# Designing a minibinder against a barstar family protein: a residue-by-residue walkthrough

The residue to look at first on this target is a tryptophan. It sits on a helix crowded with acidic side chains, so a binder here has to satisfy a large aromatic ring and a lot of negative charge at once. The target is a barstar family protein from Bacillales, and the sequence may be just one domain of it. Barstar itself is the well-known inhibitor of the ribonuclease barnase.

Target sequence: MENQIHYTTSNDLVAIKEKIRSDESLFIGEITGSGIKQLQDFLAAMSQVFLFPHRSYTVDGYYDWMRDLEWLDKDGYVLIIHDYKDFLCQDISSKNEVIDGFARIILPFWEDEVTEVVVGGKAKSFMVYLVVE

Starting binder, a 90-residue minibinder: MNLSNEEAKKILKELKSYFLKYKKAGGLGFDKEEVKENILEALAVLESYYKKNGTEKDRKQLKKLKEKSKEYGYLILVSPAIKHINNVLQ

Structure prediction before any mutation:
């Protein structure tokens, strides 16, 4: 499976970002995990970082936008969550739900499901980097 | 379901307008059960339309979309549903 969640470090991230920045076909979104305390903070941050045409205030709407992304006009996506230790650290249930949502809903959709369900849908890469130190 | 092409397109235009308002509001002020009922209506009208006018690919993609919506929930398929509606209205 190509679409994955990766745990990495700030040092290793330098080389990773150099590779993805050299590819103009990739969209790169970055979130500072220490600024995300509650689920609503995460939804607002994702709406802003991924340039949603309209902000999402619900988890369902968030997933719906993340399964579209047409406005970005890119062939693939990268999400980097910095300070992952601090990301939703006081709301572990939401933290687990968000990560599970990437693993079970967002990443598999872009890897394959999109071609099966969306008119004109094409598979795209989607990588998530969790910066743990 | 026994709709003329004209009747189906009219219903789909109204549903598309409803879904765009839902997305513009970010979900605020919308009853989740009502949104689901409108999605189900859209899927039913699309299915009927594709039976008469669609390609085999159209029918297969819609069938798969319906299967996935049962697995993950209907509210995360609004954008795919709009793209199917656009496919009919073009």
């Amino acid at each position: 499976m190509e679409n994955q969640i990766h745990y990495t470090t700030s040092n290793d991230l330098v080389a990773i970002k150099e590779k993805i920045r050299s590819d103009e076909s990739l969209f790169i979104g970055e979130i500072t995990g220490s600024g995300i305390k509650q689920l609503q903070d995460f939804l607002a941050a994702m709406s802003q970082v991924f340039l949603f045409p309209h902000r999402s205030y619900t988890v369902d709407g968030y997933y719906d936008w993340m399964r579209d992304l047409e406005w970005l006009d890119k062939d693939g996506y990268v999400l980097i969550i910095h300070d992952y230790k601090d990301f939703l650290c006081q709301d572990i249930s939401s933290k687990n739900e968000v990560i599970d949502g990437f693993a079970r809903i967002i990443l598999p959709f872009w890897e394959d499901e999109v071609t099966e369900v969306v008119v004109g849908g094409k598979a795209k890469s989607f990588m998530v980097y969790l910066v743990v130190e | 379901m026994n709709l003329s092409n004209e009747e189906a397109k009219k219903i789909l235009k109204e549903l598309k307008s409803y879904f765009l308002k839902y997305k513009k509001a970010g979900g605020l002020g919308f009853d989740k059960e009502e949104v689901k009922e409108n999605i189900l209506e859209a899927l039913a009208v699309l299915e009927s339309y594709y039976k008469k006018n669609g390609t085999e690919k159209d029918r297969k993609q819609l069938k798969k979309l319906k299967e996935k919506s049962k697995e993950y929930g209907y509210l995360i398929l609004v954008s795919p549903a709009i793209k199917h509606i656009n496919n009919v209205l073009q």

Everything below is computed, not measured: the structures are models, and each verdict on binding reflects how a structure prediction model rated the interface.

## The site and the starting contacts

The tryptophan is W65. Around it on the target lie D60, D64, D68 and E70, with R67 as a positive exception. A second stretch, E113 to V119, is acidic at first and then greasy. The loop from H54 to T58 forms one edge.

In the starting model, the binder's K23 pairs with the target's D64 and D68 and lies against W65. Its K32 pairs with D60, and K83 with D68 and E70. Binder helix 3 (Q61, K64, L65, K68) covers the target's E113 to V118, while binder helix 4 runs from D60 across to V119. This design is the first reference. Each mutant below carries one substitution on the current reference.

## The H54 edge and the end of helix 4

The first mutant is K24E, in binder helix 1. Binding to the target is what we're examining, and the predicted result is parity with the reference. K24 rests against the target's H54, and E24 does the same. Reversing the charge leaves that contact in place, so this edge probably doesn't depend much on the sign of the charge. The reference stays as it is.

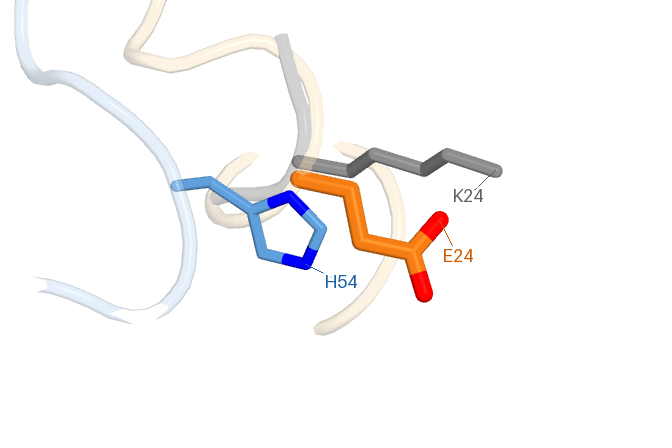
K24E beside the target's H54, with the old side chain in gray, the new one in orange and the target residue in blue. The close-ups each come from a single predicted structure, whose polar contacts are dashed; the discussion ignores those that don't recur across predictions.

Next is N86D, near the end of binder helix 4. N86D vs. the reference, predicted binding: a tie. Neither N86 nor D86 has a lasting contact with the target. Elsewhere in the model, the binder's Y72 picks up the target's I105 and K83 picks up V118, with no visible benefit. A position facing away from the target likely has little say in binding. The reference is unchanged.

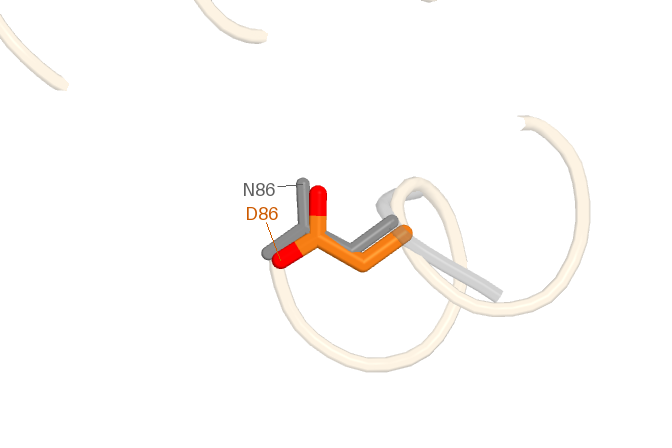
N86D on binder helix 4, with no target residue close enough to be drawn.

## Helix 4 beside V117 and V118

P80T swaps a proline in binder helix 4 for threonine. Modelled in complex with the target, this mutant is seemingly a stronger binder, so T80 is carried forward into the new reference. P80 sits on the target's V118; T80 only grazes V117 and V118, so its own contacts don't explain the gain. The whole pose shifts too. K23 loses its salt bridge with D64 and its packing on W65, while K68 gains a salt bridge with E113, and the backbones of K24 and G26 hydrogen-bond to H54. One plausible reason is that proline fits poorly within a helix, and threonine removes that constraint.

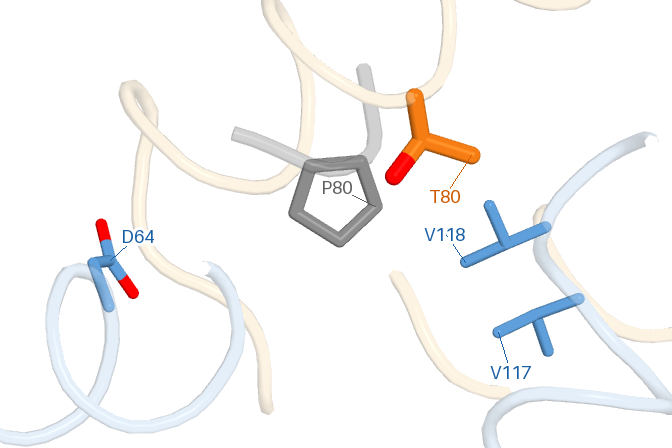
P80T on binder helix 4, with the target's D64, V117 and V118.

K24E comes up again, now on the reference with T80. Effect on predicted affinity: none expected. In this pose, residue 24 reaches H54 through a backbone hydrogen bond, which glutamate keeps. Since the backbone makes the contact, the side chain's identity probably matters little. T80 also settles against V117, but the reference stays put.

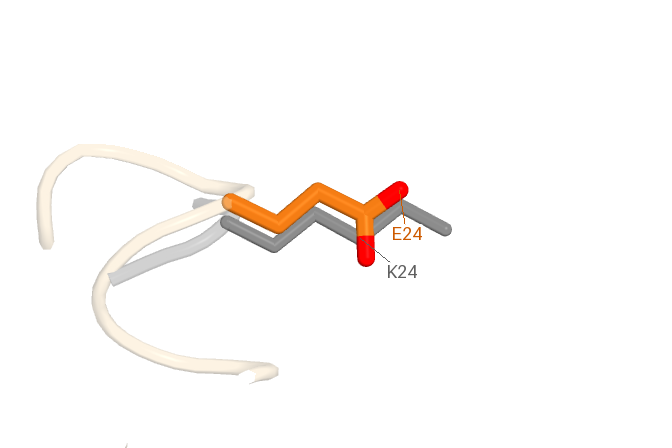
K24E in the reference carrying T80, with no target residue close enough to be drawn.

## Helices 3 and 4 around the acidic patch

Y72Q changes a tyrosine in binder helix 3. Looking at binding to the target, the predicted result is a large loss relative to the reference. Y72 lies against the target's R67 and V117 and hydrogen-bonds to E113. With Q72, the model no longer settles on a reliable pose, so there are no new contacts worth reading. Glutamine is polar but has no aromatic ring, and losing that ring is the likely problem. Y72 stays.

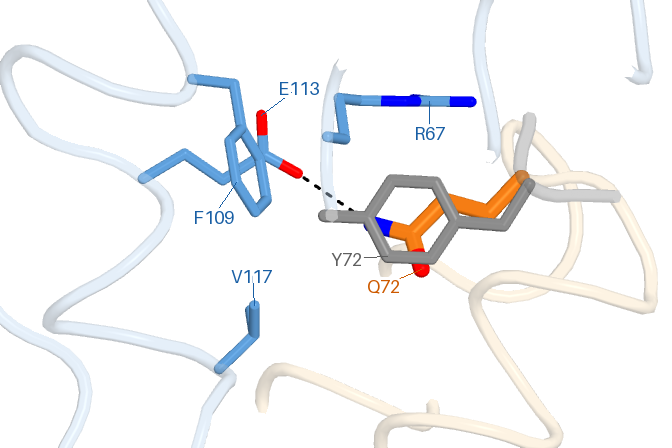
Y72Q on binder helix 3, with the target's R67, F109, E113 and V117.

L75R puts a positive charge at the start of binder helix 4, facing acidic residues. L75R vs. the reference, predicted binding: a large advantage to the reference. On paper that's surprising. R75 keeps the backbone hydrogen bond to D64 and the packing on D64 and W65, and adds a salt bridge with D68. However, K23 loses its own salt bridge with D68, and I76 loses a backbone hydrogen bond to D64. The new charge may simply compete with one already in place, though the contacts don't fully account for so large a drop. L75 is kept.

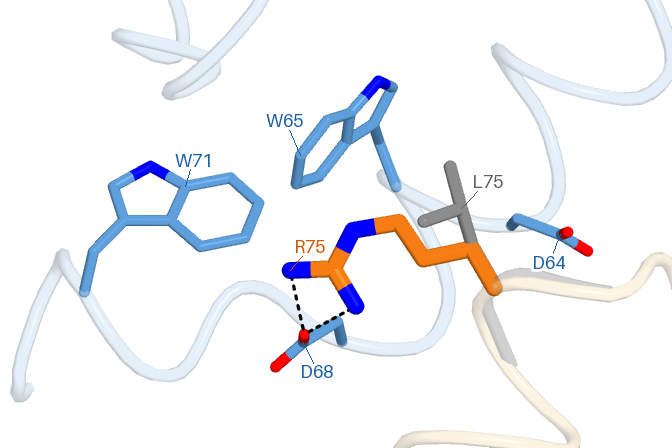
L75R on binder helix 4, with the target's D64, W65, D68 and W71.

K60Q removes a positive charge from binder helix 3. Modelled in complex with the target, the mutant is seemingly no different as a binder. K60 only skims the target's E116, and Q60 does likewise. Opposite charges should attract, but at such a marginal contact the effect is probably small. K60 remains in the reference.

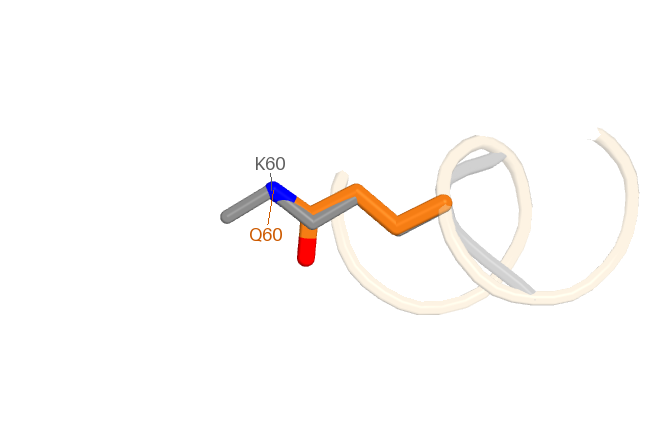
K60Q on binder helix 3, with no target residue close enough to be drawn.

## The R67 and E113 corner

L77Y replaces a leucine in binder helix 4. Effect on predicted affinity: beneficial. Y77 joins T80 in the new reference. L77 has no lasting contact with the target, whereas Y77 packs against R67 and E113 and hydrogen-bonds to both. The pose shifts again: K23 regains D64 and W65 and K24 packs on H54, while the backbone bonds to H54 and the K68 salt bridge with E113 disappear. A neutral polar group likely suits this charged corner better than a greasy one, but the shift makes it hard to say how much Y77's own contacts contribute.

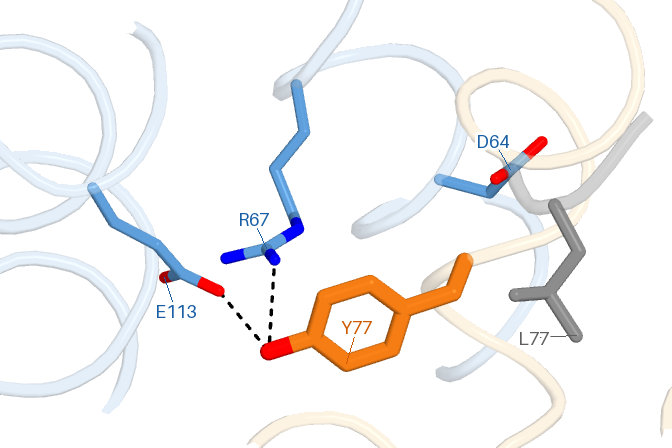
L77Y on binder helix 4, with the target's D64, R67 and E113.

Y77K tries lysine at the same spot. On binding to the target, the predicted result is a loss relative to the reference. K77 forms a salt bridge with E113 but also sits close to R67, which carries the same charge. Elsewhere, K23 loses its salt bridge with D64, L75 its contact with D60 and I76 its contact with Y63. Repulsion from R67 is the likely cost. Y77 stays.

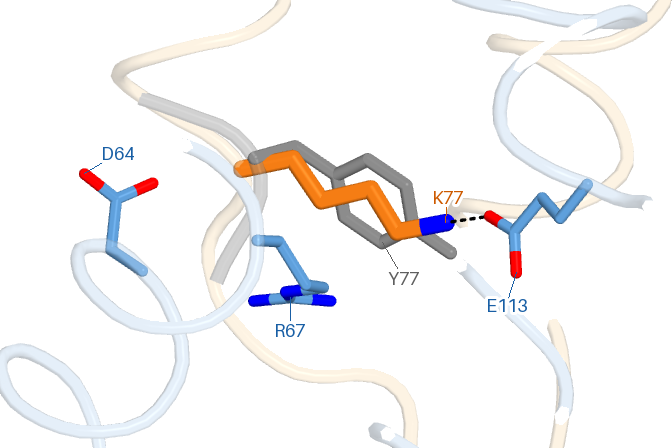
Y77K on binder helix 4, with the target's D64, R67 and E113.

## Around V117, from helix 3 to helix 4

T80Y puts a large aromatic where the reference has threonine. T80Y vs. the reference, predicted binding: a large advantage to the reference. T80 now packs on the target's V117 and V118. Y80 keeps both, adds F109, and its side chain hydrogen-bonds to the backbone of R67. Meanwhile I76 loses its backbone hydrogen bond to R67, and H84 and N87 both come away from V119. Tyrosine is probably too big here, gaining contacts locally while disturbing its neighbors. T80 is retained.

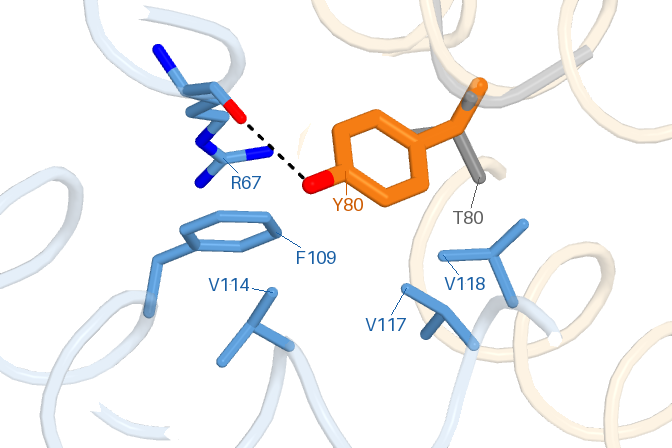
T80Y on binder helix 4, with the target's R67, F109, V114, V117 and V118.

I76Q swaps a greasy residue in binder helix 4 for a polar one. Modelled in complex with the target, it is seemingly no different as a binder. I76 packs on D60, Y63 and R67 and makes a backbone hydrogen bond to R67. Q76 still packs on D60 and Y63, and hydrogen-bonds to D60 and R67. Among such polar neighbors, hydrogen bonding can plausibly make up for lost greasy contact. The reference keeps I76.

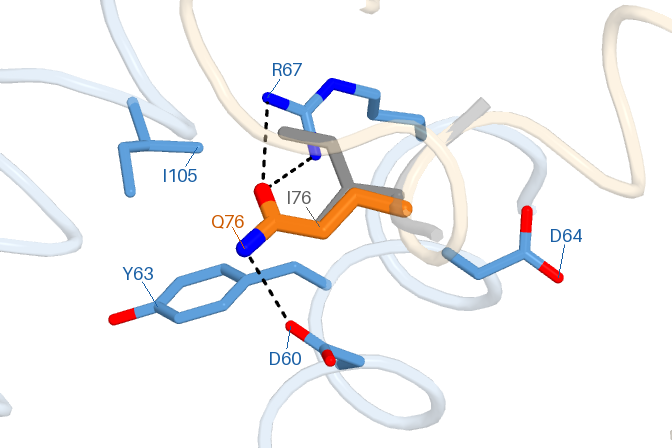
I76Q on binder helix 4, with the target's D60, Y63, D64, R67 and I105.

L65M is a like-for-like swap in binder helix 3. Effect on predicted affinity: none expected. Both L65 and M65 pack on the target's V117, as you'd guess for two greasy side chains of similar size. Q61 gains contact with V117 and K83 loses its salt bridge with D68, without moving the overall prediction. L65 stays.

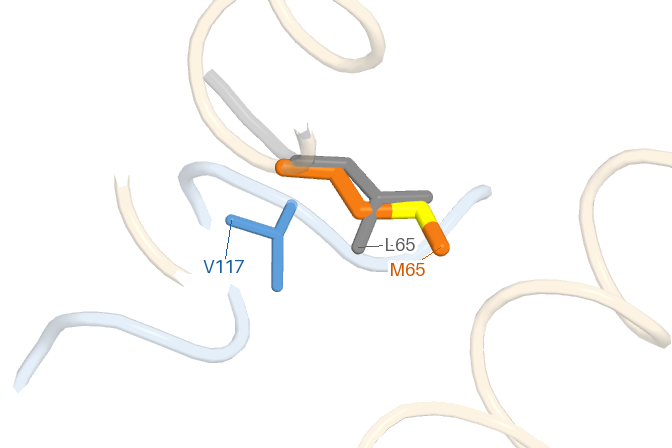
L65M on binder helix 3, with the target's V117.

Q61N shortens a polar side chain in binder helix 3. For binding to the target, the predicted result is parity with the reference. The side chain of Q61 hydrogen-bonds to the backbone of T115 and V118 and packs on E116. N61, being shorter, makes only glancing contact from T115 to V119. K68 gains V117 while K64 loses it. Those hydrogen bonds look important in the model, yet they're apparently not decisive. Q61 remains.

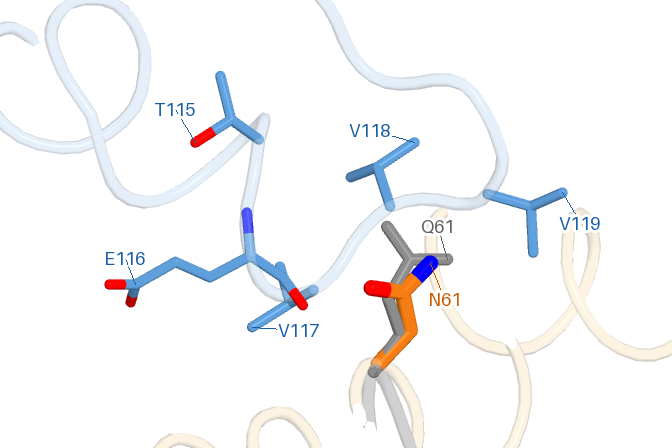
Q61N on binder helix 3, with the target's T115, E116, V117, V118 and V119.

T80V returns to position 80 with a greasy residue of similar size to threonine. T80V vs. the reference, predicted binding: a tie. V80 still packs on V117 and V118 and adds F109, while I76 loses its backbone hydrogen bond to R67. Valine is small enough to fit beside the target's valines, which probably explains why it is tolerated. T80 stays in the reference.

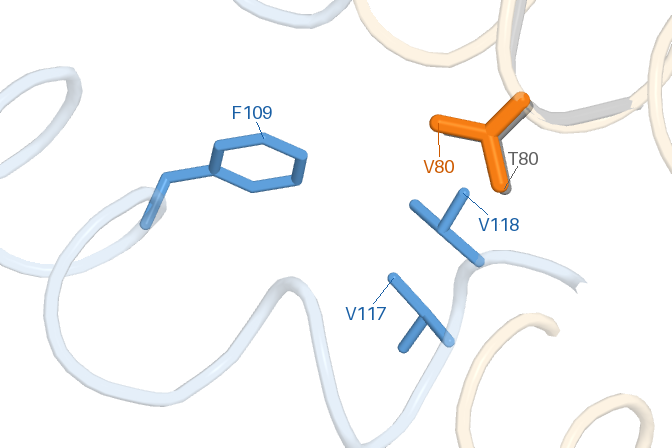
T80V on binder helix 4, with the target's F109, V117 and V118.

## The D60 edge and more of helix 4

K32Y removes a lysine from binder helix 2. Modelled in complex with the target, it is seemingly no different as a binder. K32 forms a salt bridge with D60; Y32 just about reaches it. Losing an ion pair with no predicted penalty suggests that this one contributes little. K32 is kept all the same.

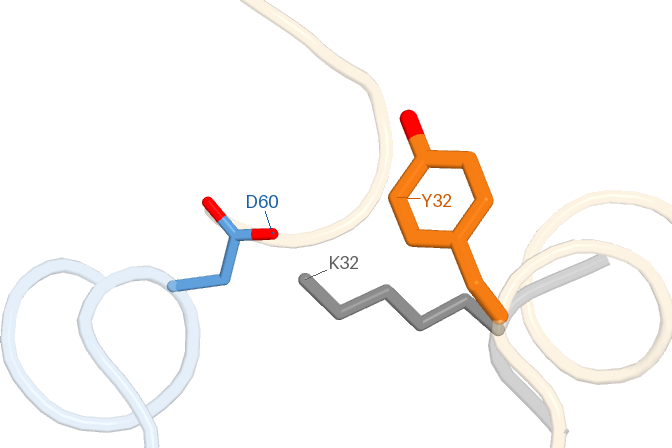
K32Y on binder helix 2, with the target's D60.

Y77S cuts the tyrosine down to a small polar residue. Effect on predicted affinity: none expected. Y77 packs on and hydrogen-bonds to R67 and E113; S77 merely brushes D64 and R67, while Q61 gains V117. So tyrosine's extra contacts don't seem essential. Serine, like tyrosine, is neutral and polar, which may be what counts. Y77 stays.

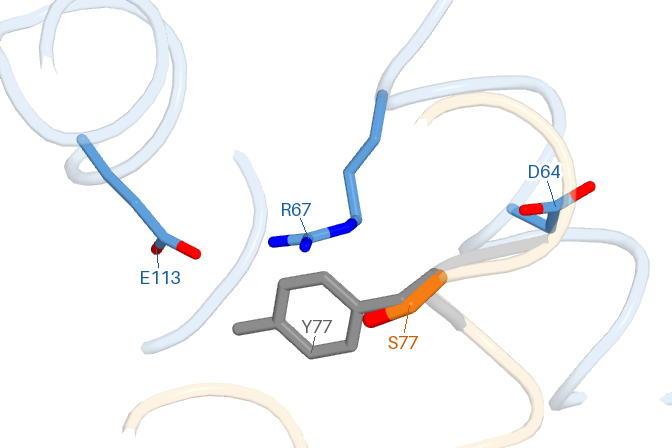
Y77S on binder helix 4, with the target's D64, R67 and E113.

T80N tests a small, more polar residue. On binding to the target, the predicted result is parity with the reference. N80's side chain hydrogen-bonds to both the backbone and the side chain of R67, and packs on F109 and V118, but it gives up T80's contact with V117. Q61 picks V117 up instead. The new polar contacts may just offset what is lost. The reference keeps T80.

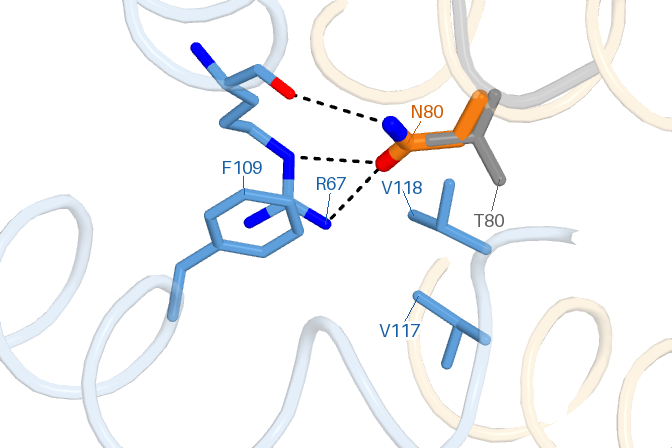
T80N on binder helix 4, with the target's R67, F109, V117 and V118.

I76F enlarges the greasy residue at position 76. I76F vs. the reference, predicted binding: advantage to the reference. F76 leaves D60 and Y63, packing instead on D64, R67, F109, V117 and V118. Its backbone hydrogen bond moves from R67 to D64, and K64 loses V117. More contacts don't help here; the bulky ring probably doesn't fit where isoleucine does. I76 stays.

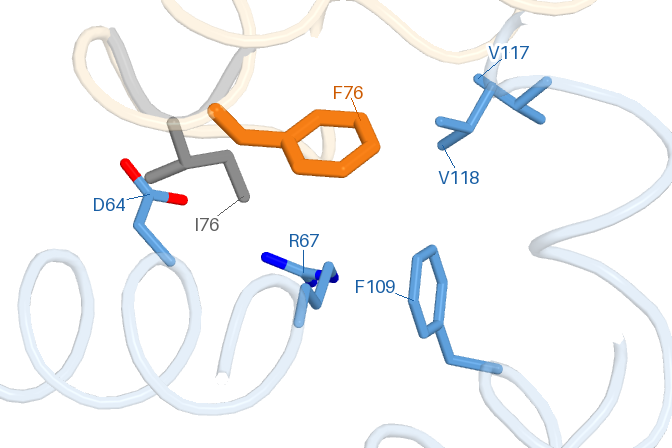
I76F with the old binder laid onto the new pose, and the target's D64, R67, F109, V117 and V118.

## The best design overall

The best design is the reference carrying P80T and L77Y, predicted to bind far better than the starting design.

Final sequence: MNLSNEEAKKILKELKSYFLKYKKAGGLGFDKEEVKENILEALAVLESYYKKNGTEKDRKQLKKLKEKSKEYGYLIYVSTAIKHINNVLQ

The model is confident about this interface. It retains most of the starting contacts and adds Y77 on R67 and E113, T80 on V117 and V118, and a backbone hydrogen bond from I76 to R67.

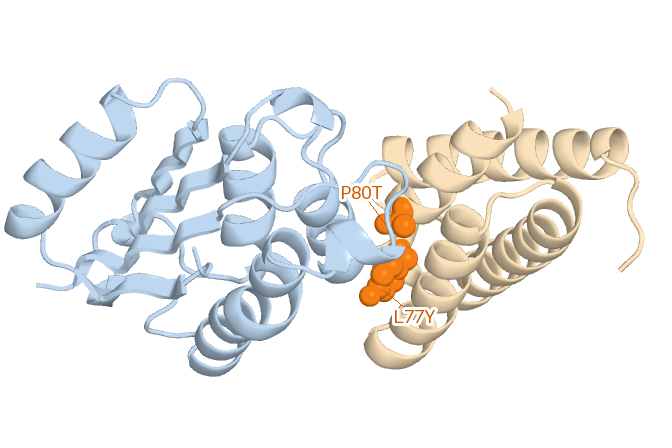
The whole final complex, target in pale blue and binder in pale orange, with the side chains that differ from the start as orange spheres.

## What this target wants from a binder

The predictions favor putting the most care into the face formed by binder positions 72, 75, 76, 77 and 80. Position 72 wants its tyrosine, which meets R67, E113 and V117; glutamine is a poor stand-in. Position 75 favors leucine near D64 and W65, even though the acidic surroundings seem to invite arginine. Position 76 accepts isoleucine or glutamine but not the bulk of phenylalanine.

Position 77, near R67 and E113, favors a neutral polar residue: tyrosine and serine are predicted equal, with lysine behind. Leucine also trails tyrosine, though the pose shift leaves the cause uncertain. Position 80, beside V117 and V118, favors something small, with threonine, valine and asparagine level. Proline there is worse and tyrosine much worse.

Elsewhere there's more freedom. The substitutions tried at positions 24, 32, 60, 61, 65 and 86 make no clear predicted difference, even where a salt bridge or hydrogen bonds vanish. The lysines at 23 and 83 match the acidic helix in charge and look sensible to keep, but neither is tested directly.

What to avoid is adding charge or bulk just because a contact seems available. R75 gains a salt bridge and Y80 gains a hydrogen bond, yet both are predicted to bind far worse. On this target, how a side chain fits among its neighbors seems to matter more than how many contacts it makes.